Scientist: The target is an AlpA family phage regulatory protein from Xanthomonas: MTNNDPRASRLINSEATACLVGVALNTLAALVREGDFPAPIRLGPRATFYDRDAVRAWLDYQRDARGTVRRSPGRRSAA
The starting design is an antibody Fv, numbered sequentially along each chain: VH: EVKLLESGPGLVAPSESLSITCTISGFDLTEYEGSWIRQPPGKGLEWLGVIWLNGPTDFNSLFKSRLSITRDNSKSQVFLEMDSLQTDDTAMYYCAKRRLFRGKTYWGQGTSVTVSS VL: EIVMTQSPKFMSTSIGDRVNITCKATQNNHFRATWYQQKPGQSPQALIFLALNRRTGVPARFTGSGSGTDFTLTINNVKSEDLADYFCLQHDKKQRTFGSGTKLEIK

This is the structural model for those sequences.
């Protein structure tokens, strides 16, 4: 997956992926092991990447769990 | 282990209402979105609607005027109600649950509903 | 609303063959497609989620490809247990739509 792969410009490493999802690296690893997170792309023995657009689509699919749906004014996750 | 079981009336007369209960064992409803899907005999799958963790619902626009989805967290139950049934509403009705952040989707075995005089 | 146009409607194939089933969305759906298998007399089971990702326990001969508007499920080395109906699903945040389905028969 190098210069001629249309996905190469969208690849992000595990640290950037965890940051984008808003979780620690060990939590990201658990998401990957449980089978419902976009599969990592391995470009070498220690070169693990993710497709950024797939990760964003996964986040959209998780909409309620990320606080995108607000509770009533008396109880807010940020309050 | 998570299990889902649909329970419905089996037979419904035309123009009457349908009520189906999905009972979930093994997990708390507050971790799952709840979807309803149906399948007419010999045909494909039709998504009916979803109830989200915090209670809001979304429905297939084709069925929205006839559908209601509610739940009772204390009984681990989700309910589908559909009004004004006609013979073409004959189908297998499934509930499905997806655990957020854990990713696994569970389907019930389905309950058959026949709309006939 | 995004409409998923699935083809073919029917496919008759032999053990060992390669099968492609396609879904085309009316709008850019990014990776928001899931492929389901429904064996006779059973509830549907997810094979591929987010267009590309095989669910745990699904054989490697099932692969998903595509993004945007064109999605493909490929079954390599078809086996007798692959006799089933196959459905794509788009899952936009407020609406979900199944493709019409593909019946796969084994000769």
């Amino acid at each position: 997956m190098t210069n001629n792969d249309p996905r190469a410009s969208r690849l992000i490493n595990s640290e950037a992926t965890a940051c984008l999802v808003g979780v620690a690296l060990n939590t990201l690893a658990a998401l990957v092991r449980e089978g419902d997170f976009p599969a990592p792309i391995r470009l070498g023995p220690r070169a693990t990447f993710y497709d950024r657009d797939a990760v964003r689509a996964w986040l959209d699919y998780q909409r309620d769990a990320r606080g995108t749906v607000r509770r009533s004014p008396g109880r807010r996750s940020a309050a | 282990e998570v299990k889902l079981l649909e329970s419905g009336p089996g037979l419904v007369a035309p123009s009457e209402s349908l009520s189906i209960t999905c009972t979930i064992s093994g997990f708390d409803l507050t971790e799952y979105e709840g979807s309803w899907i149906r399948q007419p005999p010999g045909k494909g799958l039709e998504w009916l609607g979803v109830i989200w963790l915090n209670g809001p619902t979304d429905f297939n626009s084709l069925f929205k005027s006839r559908l209601s989805i509610t739940r009772d967290n204390s009984k681990s139950q989700v309910f589908l109600e559909m009004d004004s049934l006609q013979t073409d509403d004959t189908a297998m009705y499934y509930c499905a649950k997806r655990r957020l952040f854990r990713g696994k989707t569970y389907w019930g075995q389905g309950t058959s509903v026949t709309v006939s005089s | 609303e995004i409409v998923m146009t699935q083809s073919p409607k029917f496919m008759s194939t032999s053990i060992g063959d390669r099968v492609n089933i396609t879904c085309k969305a009316t709008q850019n759906n990014h990776f928001r497609a899931t492929w389901y298998q429904q064996k006779p007399g059973q509830s549907p089971q997810a094979l591929i989620f987010l267009a590309l990702n095989r669910r745990t326990g699904v054989p490697a001969r099932f692969t998903g490809s595509g993004s945007g508007t064109d999605f493909t499920l490929t079954i390599n080395n078809v086996k007798s247990e692959d006799l089933a109906d196959y459905f794509c699903l788009q899952h936009d945040k407020k609406q979900r739509t199944f493709g019409s389905g593909t019946k796969l028969e084994i000769k």
How does it sit?

Colleague: It has no reliably predicted placement on the target. All structures and binding effects here come from computation, not laboratory measurement.

Scientist: What comes of heavy-chain L100H with light-chain L52K/R96T?

Colleague: That is computed to be unfavorable. CDR-H3 and CDR-L2 each trade a leucine for something polar, and CDR-L3 loses a positive charge. With neither version settled on the target, contacts offer no explanation.

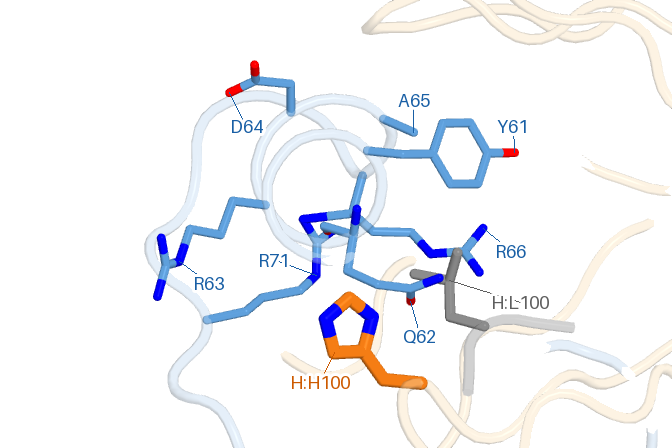
Heavy-chain L100H with target Tyr61 to Arg66, showing the old side chain in gray, the new in orange and target residues in blue. The close-ups each come from a single predicted structure, whose polar contacts are dashed; only those that persist from model to model count as bonds in the text.

Scientist: And heavy-chain R102Y with light-chain F49Y/N53E?

Colleague: The set is computed to be unfavorable. Removing a CDR-H3 arginine and adding a CDR-L2 glutamate makes the binder more negative, while the framework gains a hydroxyl. Placement stays uncertain.

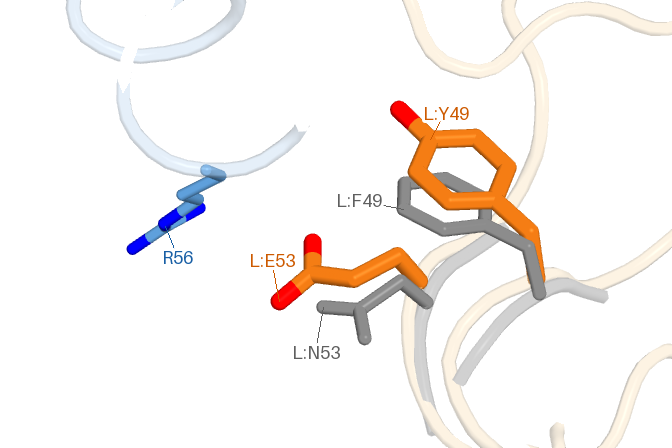
Light-chain F49Y/N53E with target Arg56, the old binder overlaid on the new pose.

Scientist: Heavy-chain N54D with light-chain R55Q/H91E?

Colleague: These too are computed to be unfavorable. All three shift charge toward negative, in CDR-H2, CDR-L2 and CDR-L3, but no dependable interface shows which matters.

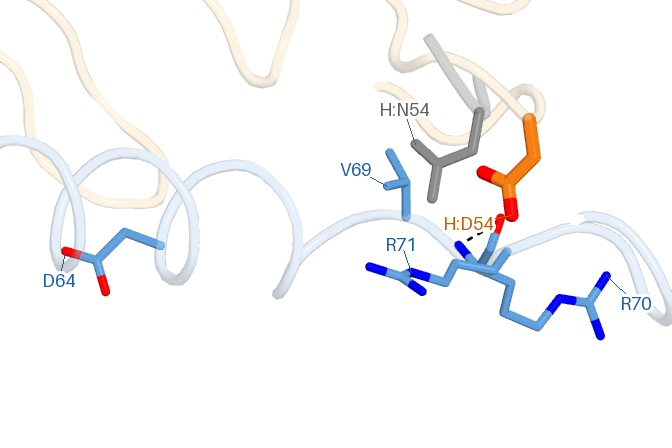
Heavy-chain N54D with target Asp64, Val69, Arg70 and Arg71.

Scientist: What about heavy-chain D58R/K104N with light-chain L52H?

Colleague: The computed effect is unfavorable. A charge reverses in CDR-H2, another disappears from CDR-H3, and CDR-L2 becomes more polar, with the docking unresolved.

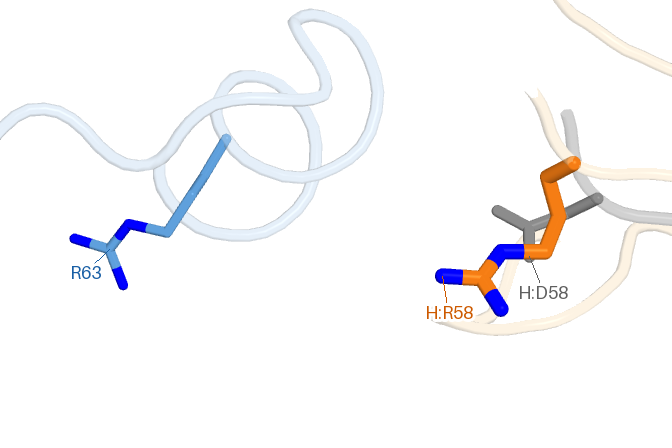
Heavy-chain D58R with target Arg63.

Scientist: And light-chain L52S alone?

Colleague: It is computed to be unfavorable. This isolates the loss of CDR-L2's hydrophobic leucine for a small polar residue, though no trustworthy contact explains the cost.

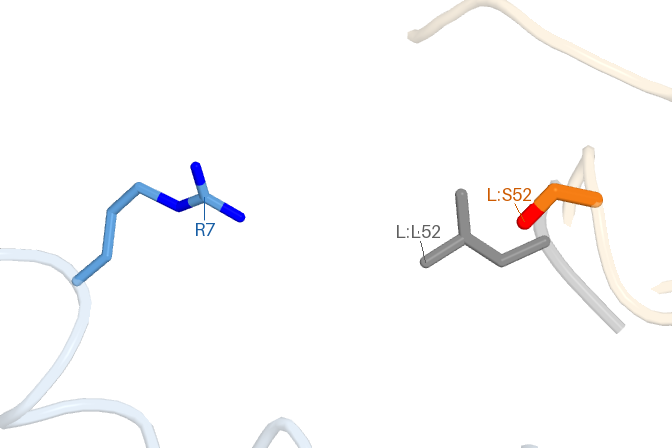
Light-chain L52S with target Arg7.

Scientist: Heavy-chain N54S/D58E/R98G?

Colleague: The trio is computed to be unfavorable. One CDR-H2 side chain shortens, another lengthens, and CDR-H3 swaps arginine for flexible glycine. The pose is too doubtful to separate their effects.

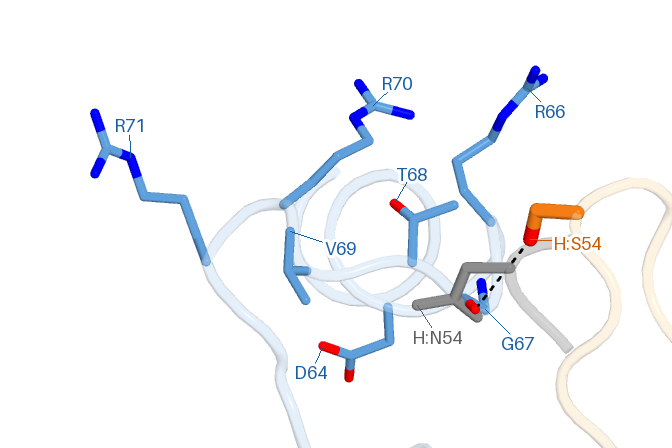
Heavy-chain N54S with target Asp64 and Arg66 to Arg71.

Scientist: How does light-chain T56N fare?

Colleague: It is computed to be about neutral, so the start remains the incumbent. One small polar CDR-L2 residue replaces another, and the asparagine finds no lasting partner on the target.

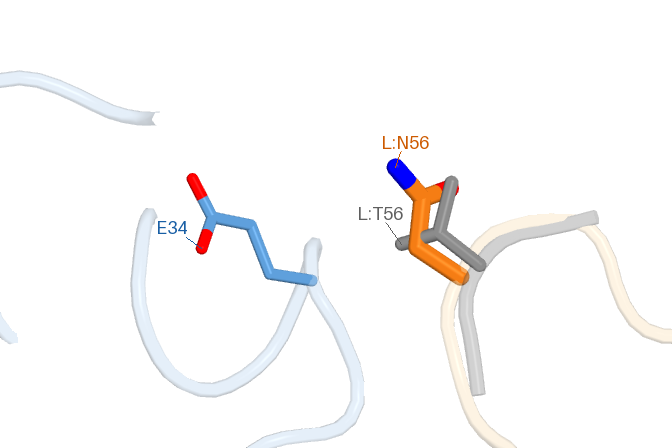
Light-chain T56N with target Glu34, the old binder overlaid on the new pose.

Scientist: And heavy-chain L100F/F101I with light-chain R55E?

Colleague: That combination is computed to be unfavorable. It reshapes two hydrophobic CDR-H3 residues and reverses a CDR-L2 charge, without settling the binder anywhere.

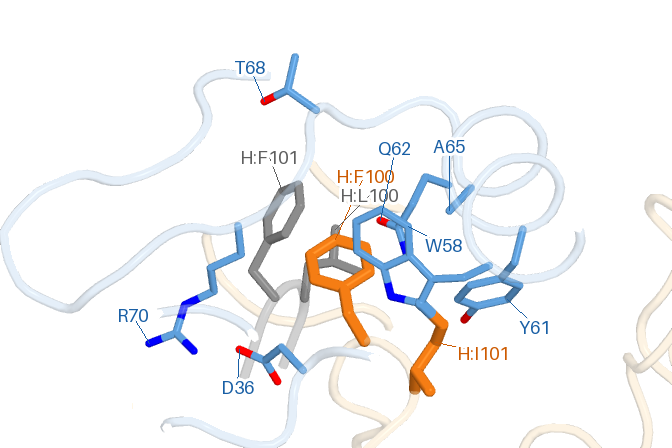
Heavy-chain L100F/F101I with target Asp36, Trp58, Tyr61, Gln62 and Ala65, the old binder overlaid on the new pose.

Scientist: Heavy-chain W52Y?

Colleague: The computed effect is essentially nil, and the incumbent stays. This CDR-H2 position remains aromatic, and the placement remains unclear.

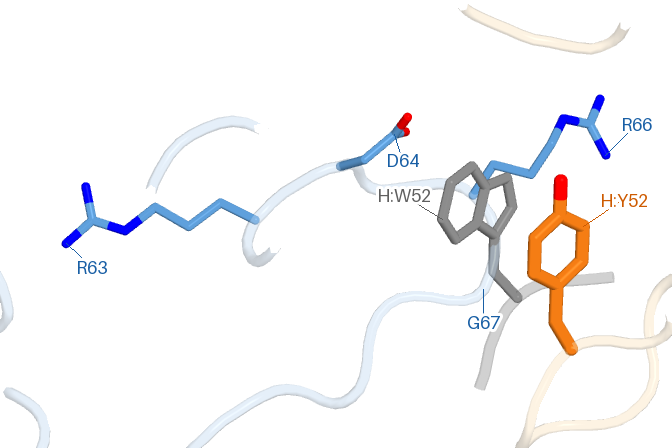
Heavy-chain W52Y with target Arg63, Asp64, Arg66 and Gly67.

Scientist: What happens with heavy-chain L53A/N54D/G103T?

Colleague: This round is computed to be favorable and gives a new incumbent. A defined interface emerges. In CDR-H3, Thr103 hydrogen-bonds to target Asp36 through both backbone and side chain, and rests against target Tyr61. Its hydroxyl and methyl plausibly suit that acid and ring in a way glycine cannot. In CDR-H2, Asp54 grazes target Arg66, while Ala53 makes no consistent contact. The mutations arrive together, so none earns sole credit.

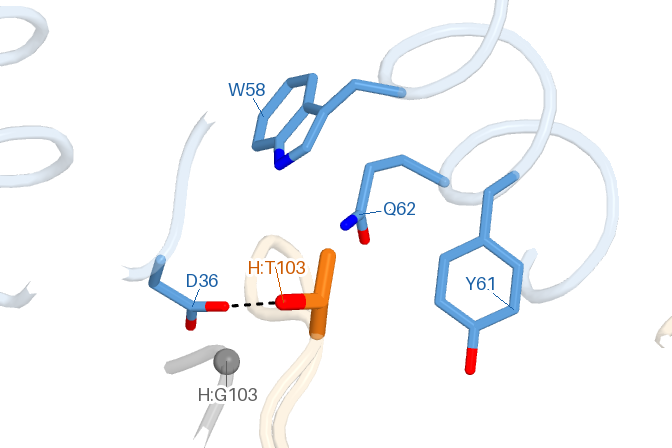
Heavy-chain G103T with target Asp36, Trp58, Tyr61 and Gln62.

Scientist: On that background, heavy-chain W52L?

Colleague: It is computed to be roughly neutral and is not kept. Tryptophan lies against target Ala65, and leucine against both Ala65 and Asp64, suggesting the large ring is dispensable.

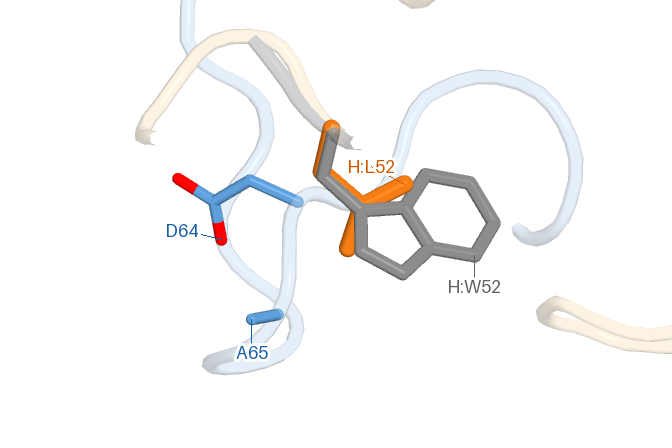
Heavy-chain W52L with target Asp64 and Ala65, the old binder overlaid on the new pose.

Scientist: And heavy-chain W52R?

Colleague: This mutation is computed to be strongly favorable and joins the incumbent. Where tryptophan meets only target Ala65, arginine runs along Ala65, Arg66 and Gly67 and hydrogen-bonds to the Asp64 backbone. Heavy-chain Ala53 and Asp54 gain backbone-to-backbone hydrogen bonds with target Ala65 and Arg66 respectively, and heavy-chain Glu33 reaches Ala65. Heavy-chain Arg98 does lose its hydrogen bond to target Gln62.

A target helix ends here, and such ends expose carbonyl oxygens. A flexible, positive donor probably suits them better than a ring or leucine does, letting CDR-H2 settle closer.

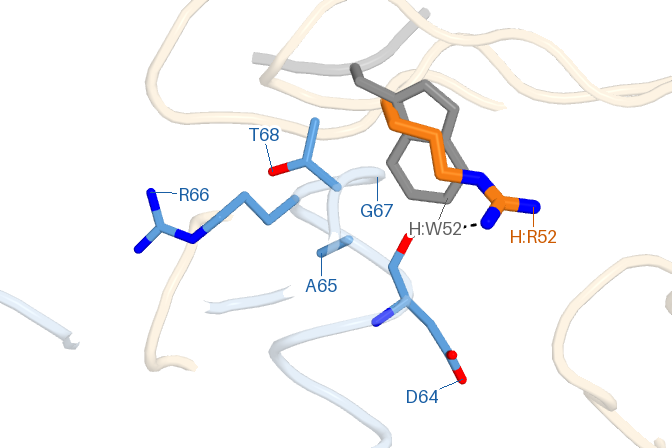
Heavy-chain W52R with target Asp64 to Thr68.

Scientist: What about light-chain F49Y by itself?

Colleague: It is computed to be unfavorable, so phenylalanine stays. This framework residue brushes the target's Gly35, Asp36 and Phe37 loop, and tyrosine adds hydrogen bonds to the Gly35 and Phe37 backbones. Those bonds don't explain the setback; perhaps burying the hydroxyl costs more than they repay.

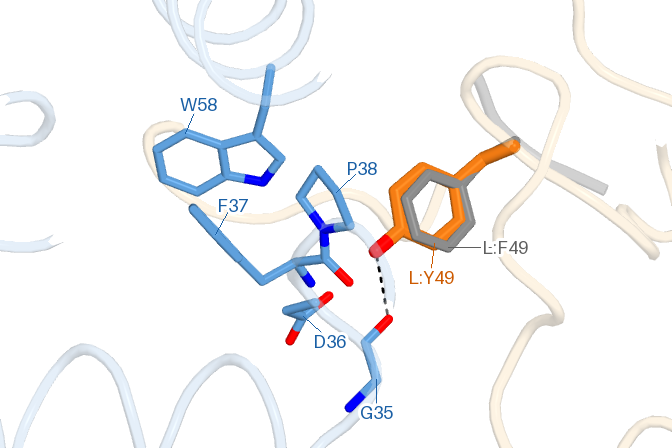
Light-chain F49Y with target Gly35 to Pro38 and Trp58.

Scientist: Heavy-chain R98N/L100I with light-chain F31G?

Colleague: Together they are computed to be strongly unfavorable and are dropped. In the incumbent, heavy-chain Arg98 lies against target Tyr61 and hydrogen-bonds to its backbone, while heavy-chain Leu100 contacts target Ala65 and Arg66. Light-chain Phe31, in CDR-L1, covers target Asp53, Ala54 and Ala57. After mutation, the pose is no longer reliable. Asparagine has less reach, isoleucine branches differently and glycine offers no ring, so any of them could contribute.

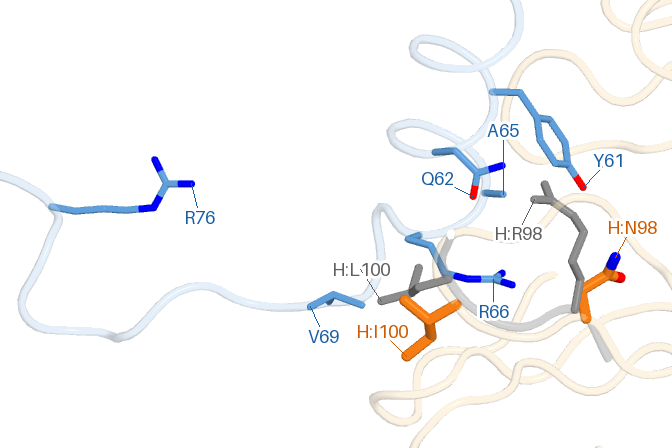
Heavy-chain R98N/L100I with target Tyr61, Gln62, Ala65 and Arg66.

Scientist: And light-chain R96H?

Colleague: The change is computed to be favorable and is carried forward. Neither residue at this CDR-L3 position keeps contact with the target. Elsewhere, heavy-chain Arg98 regains its bond to target Gln62, and light-chain Arg32 settles against target Ala57 and Tyr61, while light-chain Leu50 leaves Tyr61. The benefit seems indirect, perhaps because a shorter, mostly uncharged residue lets neighboring loops adjust.

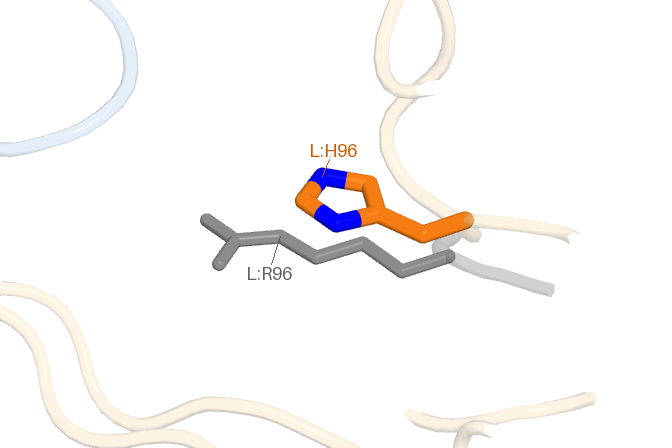
Light-chain R96H, with no target residue near enough to draw.

Scientist: Light-chain Q95E?

Colleague: That is computed to make little difference, and the incumbent stands. Neither glutamine nor glutamate engages the target steadily from this CDR-L3 position, so the added charge seemingly has nothing to act on.

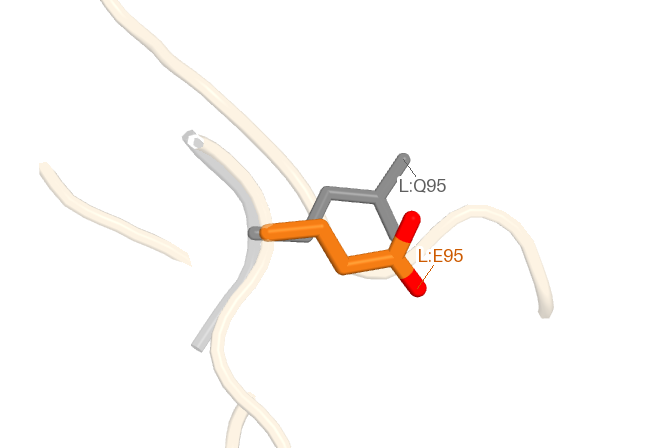
Light-chain Q95E, with no target residue near enough to draw.

Scientist: Which design is best overall?

Colleague: The one carrying heavy-chain W52R/L53A/N54D/G103T and light-chain R96H. It is computed to be far more favorable than the start, with a confidently modelled interface: VH: EVKLLESGPGLVAPSESLSITCTISGFDLTEYEGSWIRQPPGKGLEWLGVIRADGPTDFNSLFKSRLSITRDNSKSQVFLEMDSLQTDDTAMYYCAKRRLFRTKTYWGQGTSVTVSS VL: EIVMTQSPKFMSTSIGDRVNITCKATQNNHFRATWYQQKPGQSPQALIFLALNRRTGVPARFTGSGSGTDFTLTINNVKSEDLADYFCLQHDKKQHTFGSGTKLEIK

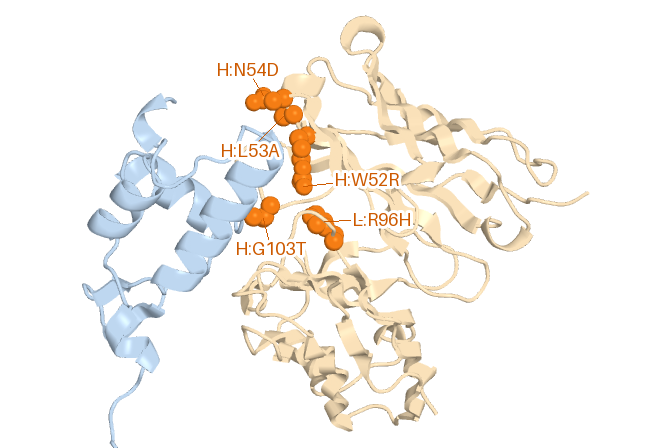
The final complex, with the target pale blue, the binder pale orange and side chains that differ from the start as orange spheres.

Scientist: So what does this target want from a binder?

Colleague: The predictions favor gripping its Asp53 to Arg66 helix together with the loop around Asp36. At the helix end, they favor arginine at heavy-chain 52, with heavy-chain Ala53 and Asp54 pairing with the target backbone and Asp54 forming a salt bridge to target Arg66.

Along the helix, the model uses a long donor, heavy-chain Arg98, at target Tyr61 and Gln62, and a positive charge, light-chain Arg32, at target Asp64. Hydrophobic heavy-chain Leu100 and light-chain Phe31 and Leu50 supply packing. Target Asp36 takes hydrogen bonds from heavy-chain Thr103 and salt bridges from heavy-chain Arg102 and light-chain Arg55. Many of these residues are never tested singly.

Away from direct contact, the predictions prefer histidine to arginine at light-chain 96. They argue against adding a hydroxyl to light-chain Phe49, and against replacing heavy-chain Arg98, heavy-chain Leu100 and light-chain Phe31 together.